# Nanobody replacements against austinoid biosynthesis clusters protein S

The target, austinoid biosynthesis clusters protein S from *Penicillium brasilianum*: MSIRERLLATVSQYIAAYNEFDPSAMKTVRTPTCLSHGIAPTCKFTQSVEEHTRHMMLSRGVFRSVNASIVDDDTTVVDEVSRHVVVKVKIRCETTVGPYENEAIFIMAMDEEGALVDGIFQFLDTARFQQFQGRLDEAQESKN

The starting nanobody: EVQLVESGGGLVQAGGSLRLSCVASGIKLNTFFVAWYRQPPGNERDWVATIGVVDADYADSVKGRFTVSRDNAKNTLYLQMNSLEPEDTATYYCWDHYRDIWGQGTLVTVSS

Folding the sequences together gives this model.
């Protein structure tokens, strides 16, 4: 298996685990030191594996299903030397406040073997994310 | 101006209780994740509790003793601290994850 093929397989395994929406699955595809980043200006964060796990668990009350898929539109970049892959990902979630859809660029760095994700940088459509947050806020306010 | 302001700290004897408040102004508290951290004297910041949309999670050292809650009408996050121990002595901060905004902190001192 070429390094390119290995890197792409690791991305696919990550997306599959992402869709399981389960902390145990996500831990099997990442190094223990992996950092997950939001890099859009209005949705910035840095999360350790532990913090990401906590936030995933706390999100189960909102997300009923998660479906992410790689968009095959010639935007995929594989850098074998630095072991980085860039993919465009389409995301659809069923939630307590209706469907949530987004698209993102994932920039993913792999460990030395190319087998585990060691860093992820995500740039998503923050307007869609903010609209979704607004729907959640309204649902909480109506419960007062 | 956007800010988070903690209050409710003070001196308390071991076994006692305190309730901390974090009031947000200029923004609404983040719907997804708002957290309490603490910094013991001479040490790094440690995570205490995070409240999500419906549930909360706690550090093992405070589980069963501390409760985080929010009042959306008052734009306020709370930390109820019971059965306080000297090791709980720290400056307590609230934190808005997606805006990376910290409050100035409120000091809690637990005497033996």

The target's site spans helical residues from Glu51 to Val62 and Phe129 to Glu141, a strand from Phe45 to Gln47, and loop residues Cys43, Lys44 and Phe63. Numbering is sequential along each chain, without an antibody scheme. All structures and outcomes here are computed predictions, untested by experiment.

Each design makes replacements in the current lead, initially the starting nanobody.

## Leucine in place of Phe32, glutamate of Asp55, asparagine of Arg99

Phe32 in CDR1 contacts target Phe63, Phe129, Phe132, Gln133 and Leu136. Asp55 in CDR2 grazes target Leu58; Arg99 in CDR3 lacks a steady partner. How should this design rank against the current lead?

Prediction: Far below. No reliable binding pose emerges, so contacts cannot identify the cause.

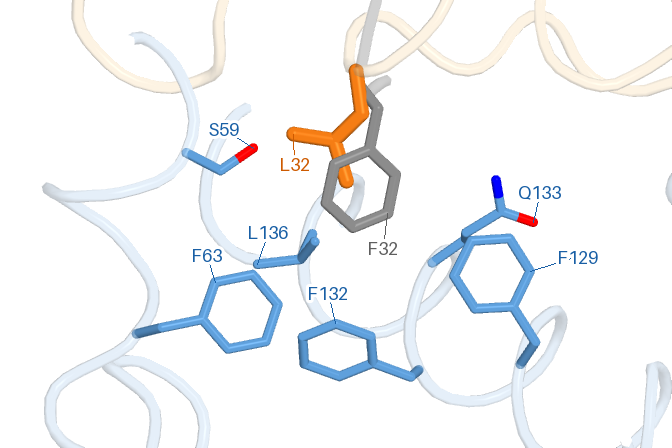
Leucine (orange) in place of Phe32 (gray), near target Phe63, Phe129 and Leu136 (blue). These views use one predicted model apiece and draw its polar contacts as dashes; the text counts only contacts that most of the models share.

## Leucine in place of Thr31, histidine of Val53

Thr31 in CDR1 touches target Leu136 and hydrogen-bonds to Asp137. Val53 in CDR2 meets target Val62, its backbone hydrogen-bonding to Gln140. Improvement or regression?

Prediction: A regression. His53 contacts target Val62 and Leu136, but Leu31 only brushes the surface, and both hydrogen bonds disappear. Despite new contacts elsewhere, Phe32 loses its aromatic partners, suggesting a shifted fit.

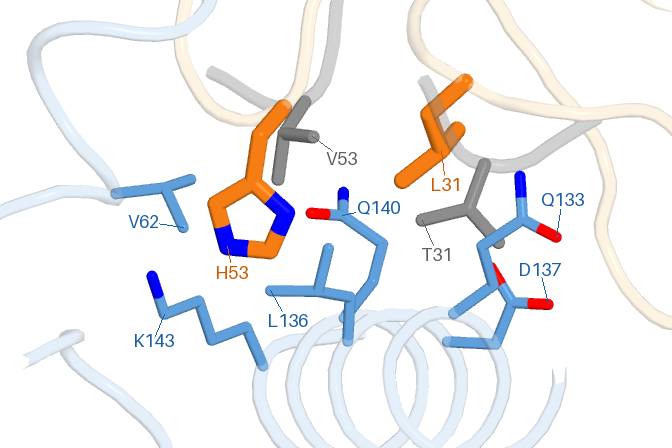
Histidine in place of Val53 and leucine of Thr31, near target Val62 and Asp137.

## Tyrosine in place of Phe33, asparagine of Gly52, alanine of Asp55, glycine of Ala56

Phe33 in CDR1 rests against target His55 and Leu58; the three CDR2 residues skim that leucine. Gain, loss or no change?

Prediction: A large loss, with no dependable pose. Added polar bulk at positions 33 and 52 may suit the hydrophobic leucine poorly.

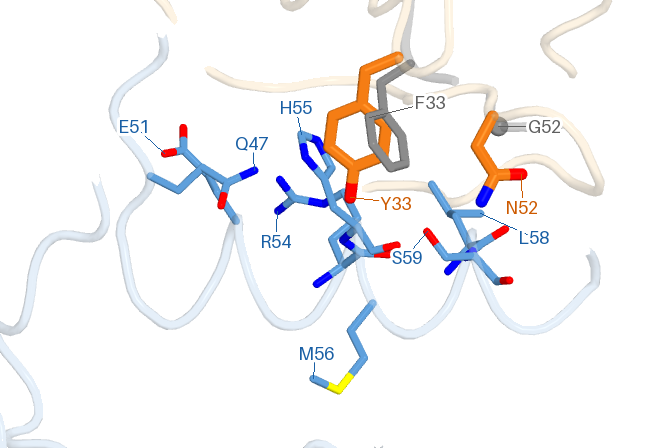
Tyrosine in place of Phe33 and asparagine of Gly52, overlaid on the lead's pose near target His55 and Leu58.

## Threonine in place of Phe33, tyrosine of Ala56, glutamine of Asp57, histidine of Tyr98

Phe33 and, lightly, Ala56 touch target Leu58. Asp57 in CDR2 salt-bridges target Arg54, while Tyr98 in CDR3 contacts target Cys43, Phe45 and Phe129. Where should this design rank?

Prediction: Far below the current lead, its placement uncertain. Shrinking two aromatic residues plausibly costs hydrophobic packing.

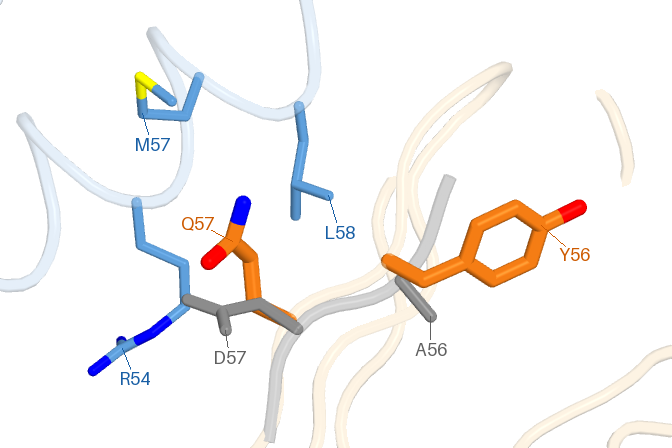
Tyrosine in place of Ala56 and glutamine of Asp57, overlaid on the lead's pose near target Arg54 and Leu58.

## Histidine in place of Thr31, isoleucine of Val53, methionine of Ala56, aspartate of Tyr98

Thr31 hydrogen-bonds to target Asp137, Val53 meets target Val62, Ala56 grazes target Leu58, and Tyr98 lies against target Phe45 and Phe129. Improvement or regression?

Prediction: A severe regression, without a credible pose. Aspartate's charge beside two phenylalanines is one suspect.

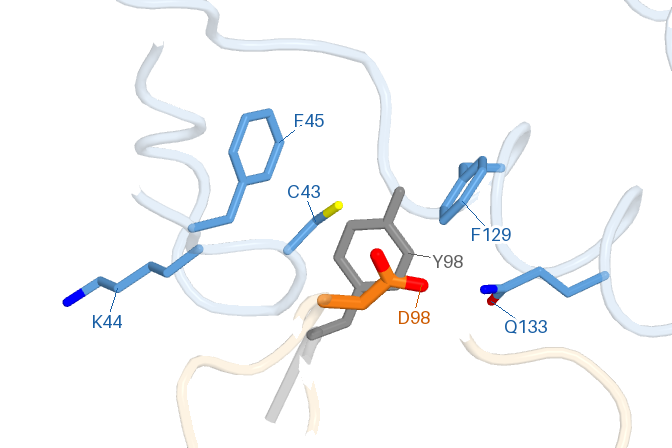
Aspartate in place of Tyr98, near target Phe45 and Phe129.

## Glycine in place of Asn30, serine of Phe33, aspartate of Gly52, glutamate of Tyr98

Asn30 in CDR1 brushes target Gln133, and Gly52 target Leu58. Phe33 and Tyr98 lean on target rings. Gain, loss or no change?

Prediction: A heavy loss. The pose is unresolved, perhaps because serine and glutamate cannot supply aromatic packing.

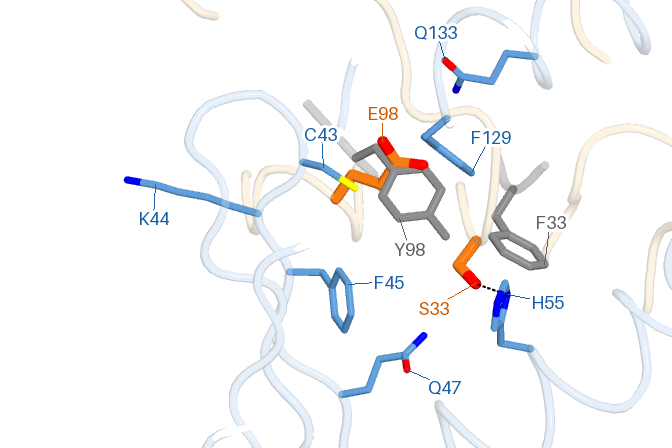
Glutamate in place of Tyr98 and serine of Phe33, near target Phe45 and His55.

## Leucine in place of Thr50, phenylalanine of Tyr98

Thr50 in CDR2 contacts target Leu58; Tyr98 covers target Cys43, Phe45 and Phe129. Above, below or level with the current lead?

Prediction: Far below, with no trustworthy pose. Phenylalanine preserves the ring, so crowding by Leu50 seems likelier, though neither replacement is isolated.

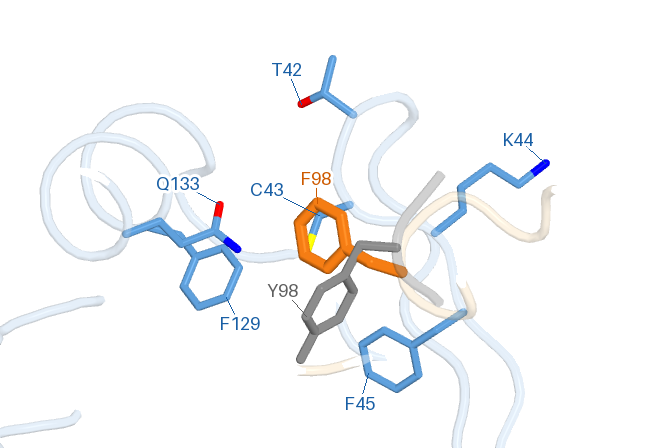
Phenylalanine in place of Tyr98, near target Cys43, Phe45 and Phe129.

## Tryptophan in place of Phe32, arginine of Thr50, glutamate of Asp55, arginine of Tyr98

Phe32 and Tyr98 share target Phe129; Thr50 and, marginally, Asp55 touch target Leu58. Improvement or regression?

Prediction: A major regression. No convincing complex appears, possibly because long, charged arginines fit these hydrophobic surfaces badly.

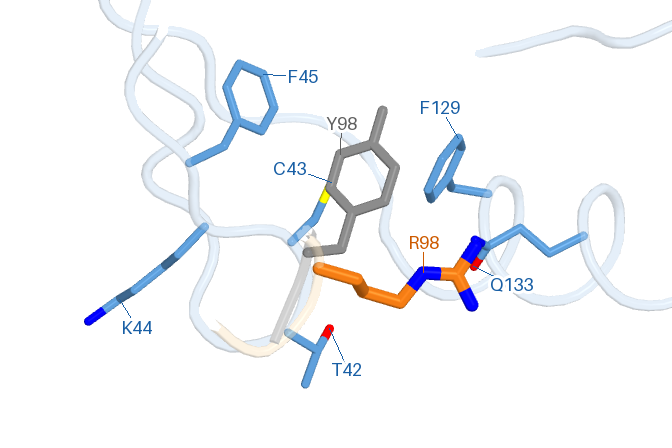
Arginine in place of Tyr98, overlaid on the lead's pose near target Phe45 and Phe129.

## Arginine in place of Lys28, valine of Phe33, glutamate of Asp55, tyrosine of Asp57

Lys28 in CDR1 salt-bridges target Glu141, as Asp57 does target Arg54. Phe33 contacts target Leu58, which binder Asp55 skims. Gain, loss or no change?

Prediction: A large loss, leaving the pose in doubt. Removing the Phe33 ring may contribute.

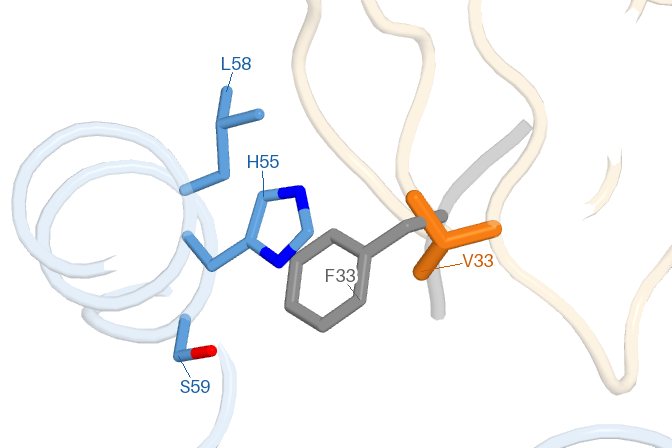
Valine in place of Phe33, overlaid on the lead's pose near target His55 and Leu58.

## Tyrosine in place of Lys28, serine of Phe33, isoleucine of Thr50, aspartate of Tyr98

Lys28 pairs with target Glu141, Phe33 and Thr50 share target Leu58, and Tyr98 meets target Phe45. How should this design rank?

Prediction: Far below the current lead, without reliable placement. Losing the rings at 33 and 98 along with a salt bridge probably costs too much.

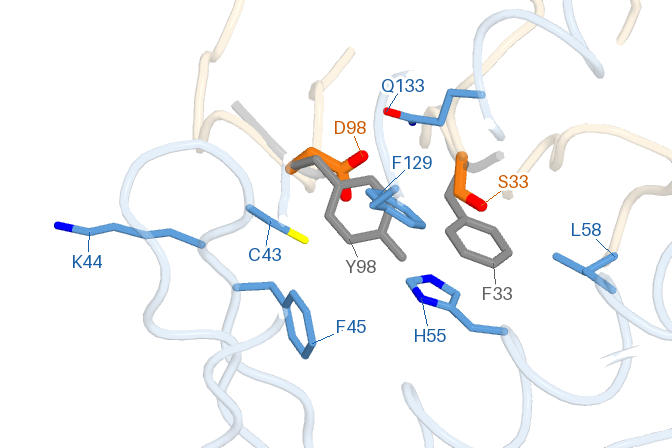
Aspartate in place of Tyr98 and serine of Phe33, overlaid on the lead's pose near target Phe45 and His55.

## Leucine in place of Phe32, glutamate of Asp55, phenylalanine of Tyr98, alanine of Asp100

Phe32 and Tyr98 contact target phenylalanines, Asp55 grazes target Leu58, and Asp100 in CDR3 has no steady partner. Improvement or regression?

Prediction: An improvement, and all four replacements carry forward. Leu32 contacts target Phe129 and Leu136, Phe98 keeps tyrosine's partners, Glu55 stays peripheral, and Ala100 brushes target Lys44. Only Ala100 is absent from the earlier losing designs, so a less polar CDR3 may help, although the combination could matter.

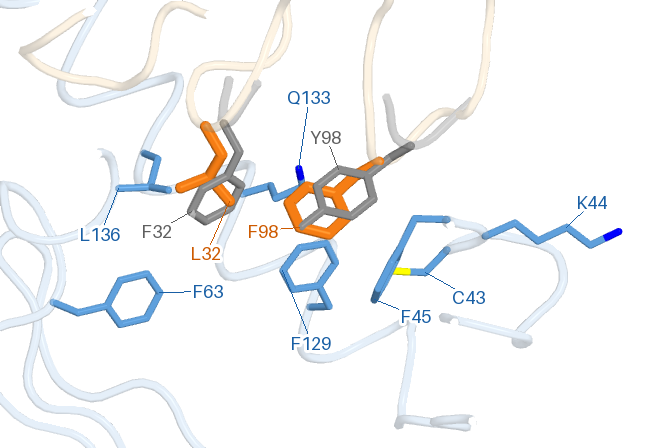
Phenylalanine in place of Tyr98 and leucine of Phe32, near target Phe45, Phe129 and Leu136.

## Alanine in place of Gly52, asparagine of Arg99

Gly52 scarcely reaches target Leu58, and Arg99 makes no lasting contact. Gain, loss or no change?

Prediction: A gain; both replacements join the current lead. Ala52 settles against target Leu58 and Ala100 against target Lys44, while Asn99 remains unengaged. The added methyl may improve hydrophobic fit, even as Asp57 trades its salt bridge for contact with target Leu58.

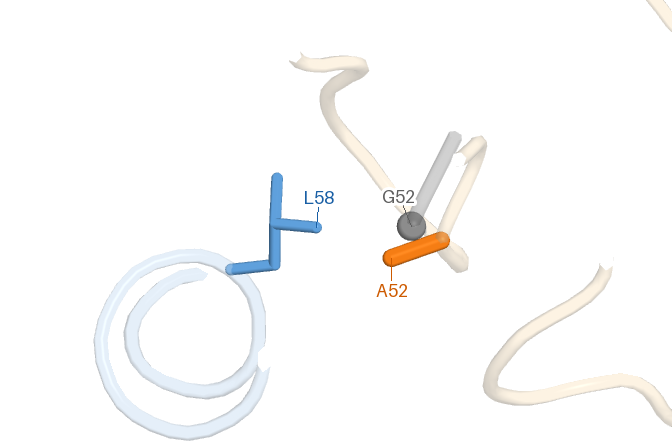
Alanine in place of Gly52, beside target Leu58.

## Histidine in place of Lys28, serine of Val53, tyrosine of His97

Lys28 now salt-bridges target Asp137 and Glu141. Val53 contacts target Val62 and Gln140; His97 in CDR3 meets target Phe45, Gln47 and His55. Where should this design rank?

Prediction: Far below the current lead, with no dependable pose. Weaker charge pairing, reduced packing or tyrosine's extra length could each contribute.

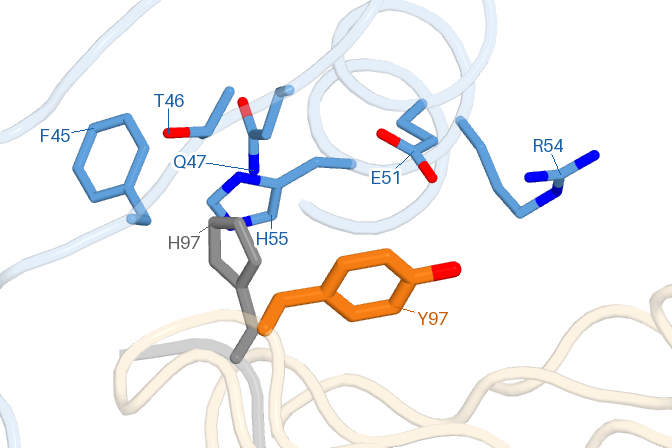
Tyrosine in place of His97, near target Phe45, Gln47 and His55.

## Asparagine in place of Leu32, leucine of Phe33, serine of Ala100

The old residues contact target Phe129 and Leu136, His55, and Lys44, respectively. Improvement or regression?

Prediction: A large regression. Leu33 still reaches target His55, but His97 loses that partner, and Asn32 and Ser100 make only glancing contact. Lost hydrophobic packing likely outweighs new contacts from Asn30 and Thr50.

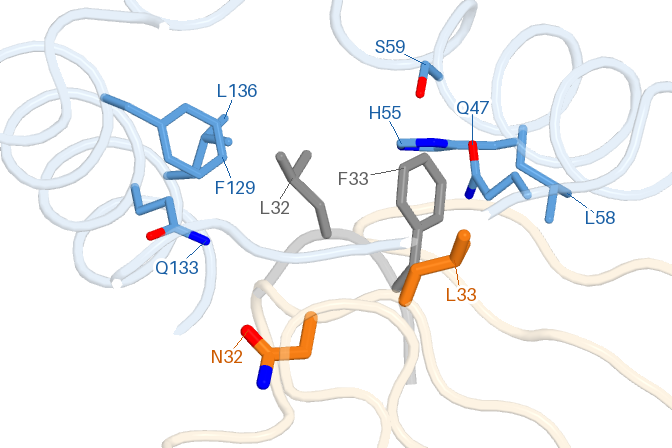
Leucine in place of Phe33 and asparagine of Leu32, near target His55 and Leu136.

## Threonine in place of Asn30, glutamine of Val34, phenylalanine of His97

Asn30 hydrogen-bonds to target Gln133, Val34 in CDR1 lacks steady contact, and His97 meets target Phe45, Gln47 and His55. Gain, loss or no change?

Prediction: A gain, and all three are kept. Thr30 rests against target Gln133, Gln34 remains unengaged, and Phe97 retains histidine's partners. A less polar ring may suit target Phe45, but these contacts alone do not explain the gain.

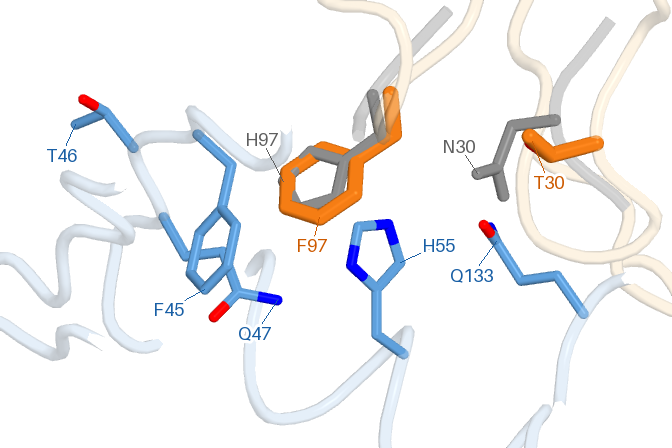
Phenylalanine in place of His97 and threonine of Asn30, near target Phe45 and Gln133.

## Histidine in place of Thr30, proline of Thr31, glycine of Phe97

Thr30 touches target Gln133, Thr31 hydrogen-bonds to target Asp137, and Phe97 spans target Phe45, Gln47 and His55. How should this design rank?

Prediction: Far below the current lead, its pose unresolved. Glycine removes a ring, while proline removes a hydroxyl and constrains CDR1; either could be responsible.

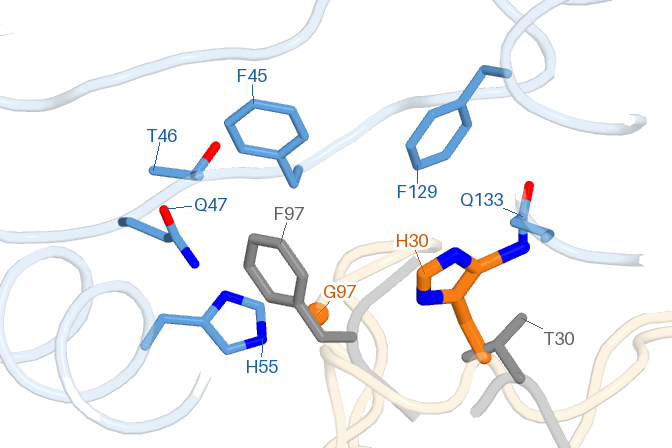
Glycine in place of Phe97 and histidine of Thr30, near target Phe45 and Gln133.

## What this target wants

The best design, predicted to bind far better than the start, carries Thr30, Leu32, Gln34, Ala52, Glu55, Phe97, Phe98, Asn99 and Ala100.

Its sequence: EVQLVESGGGLVQAGGSLRLSCVASGIKLTTLFQAWYRQPPGNERDWVATIAVVEADYADSVKGRFTVSRDNAKNTLYLQMNSLEPEDTATYYCWDFFNAIWGQGTLVTVSS

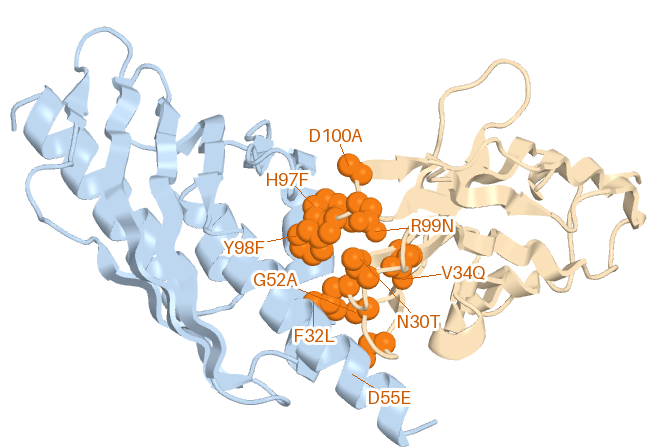
The final complex, target pale blue and binder pale orange, with replaced side chains as orange spheres.

The predictions favor phenylalanines at binder positions 33, 97 and 98, together covering target Cys43, Phe45, Gln47, His55 and Phe129. Around them, they favor compact Thr50 and Ala52 against target Leu58, and hydrophobic Leu32 and Val53 against target Leu136 and Val62, respectively. Framework Trp47 rests on target Arg54.

Polar contacts complete this confidently modelled interface: Lys28 salt-bridges target Glu141, Thr31 hydrogen-bonds to target Asp137, and framework Tyr37 to target Glu51.

The predictions disfavor replacing Phe33, Lys28, Thr31 or Val53, enlarging Thr50, and putting charge at position 98. Because every design combines replacements, these patterns are inferences, and a replacement found in a losing design can still belong in a better one.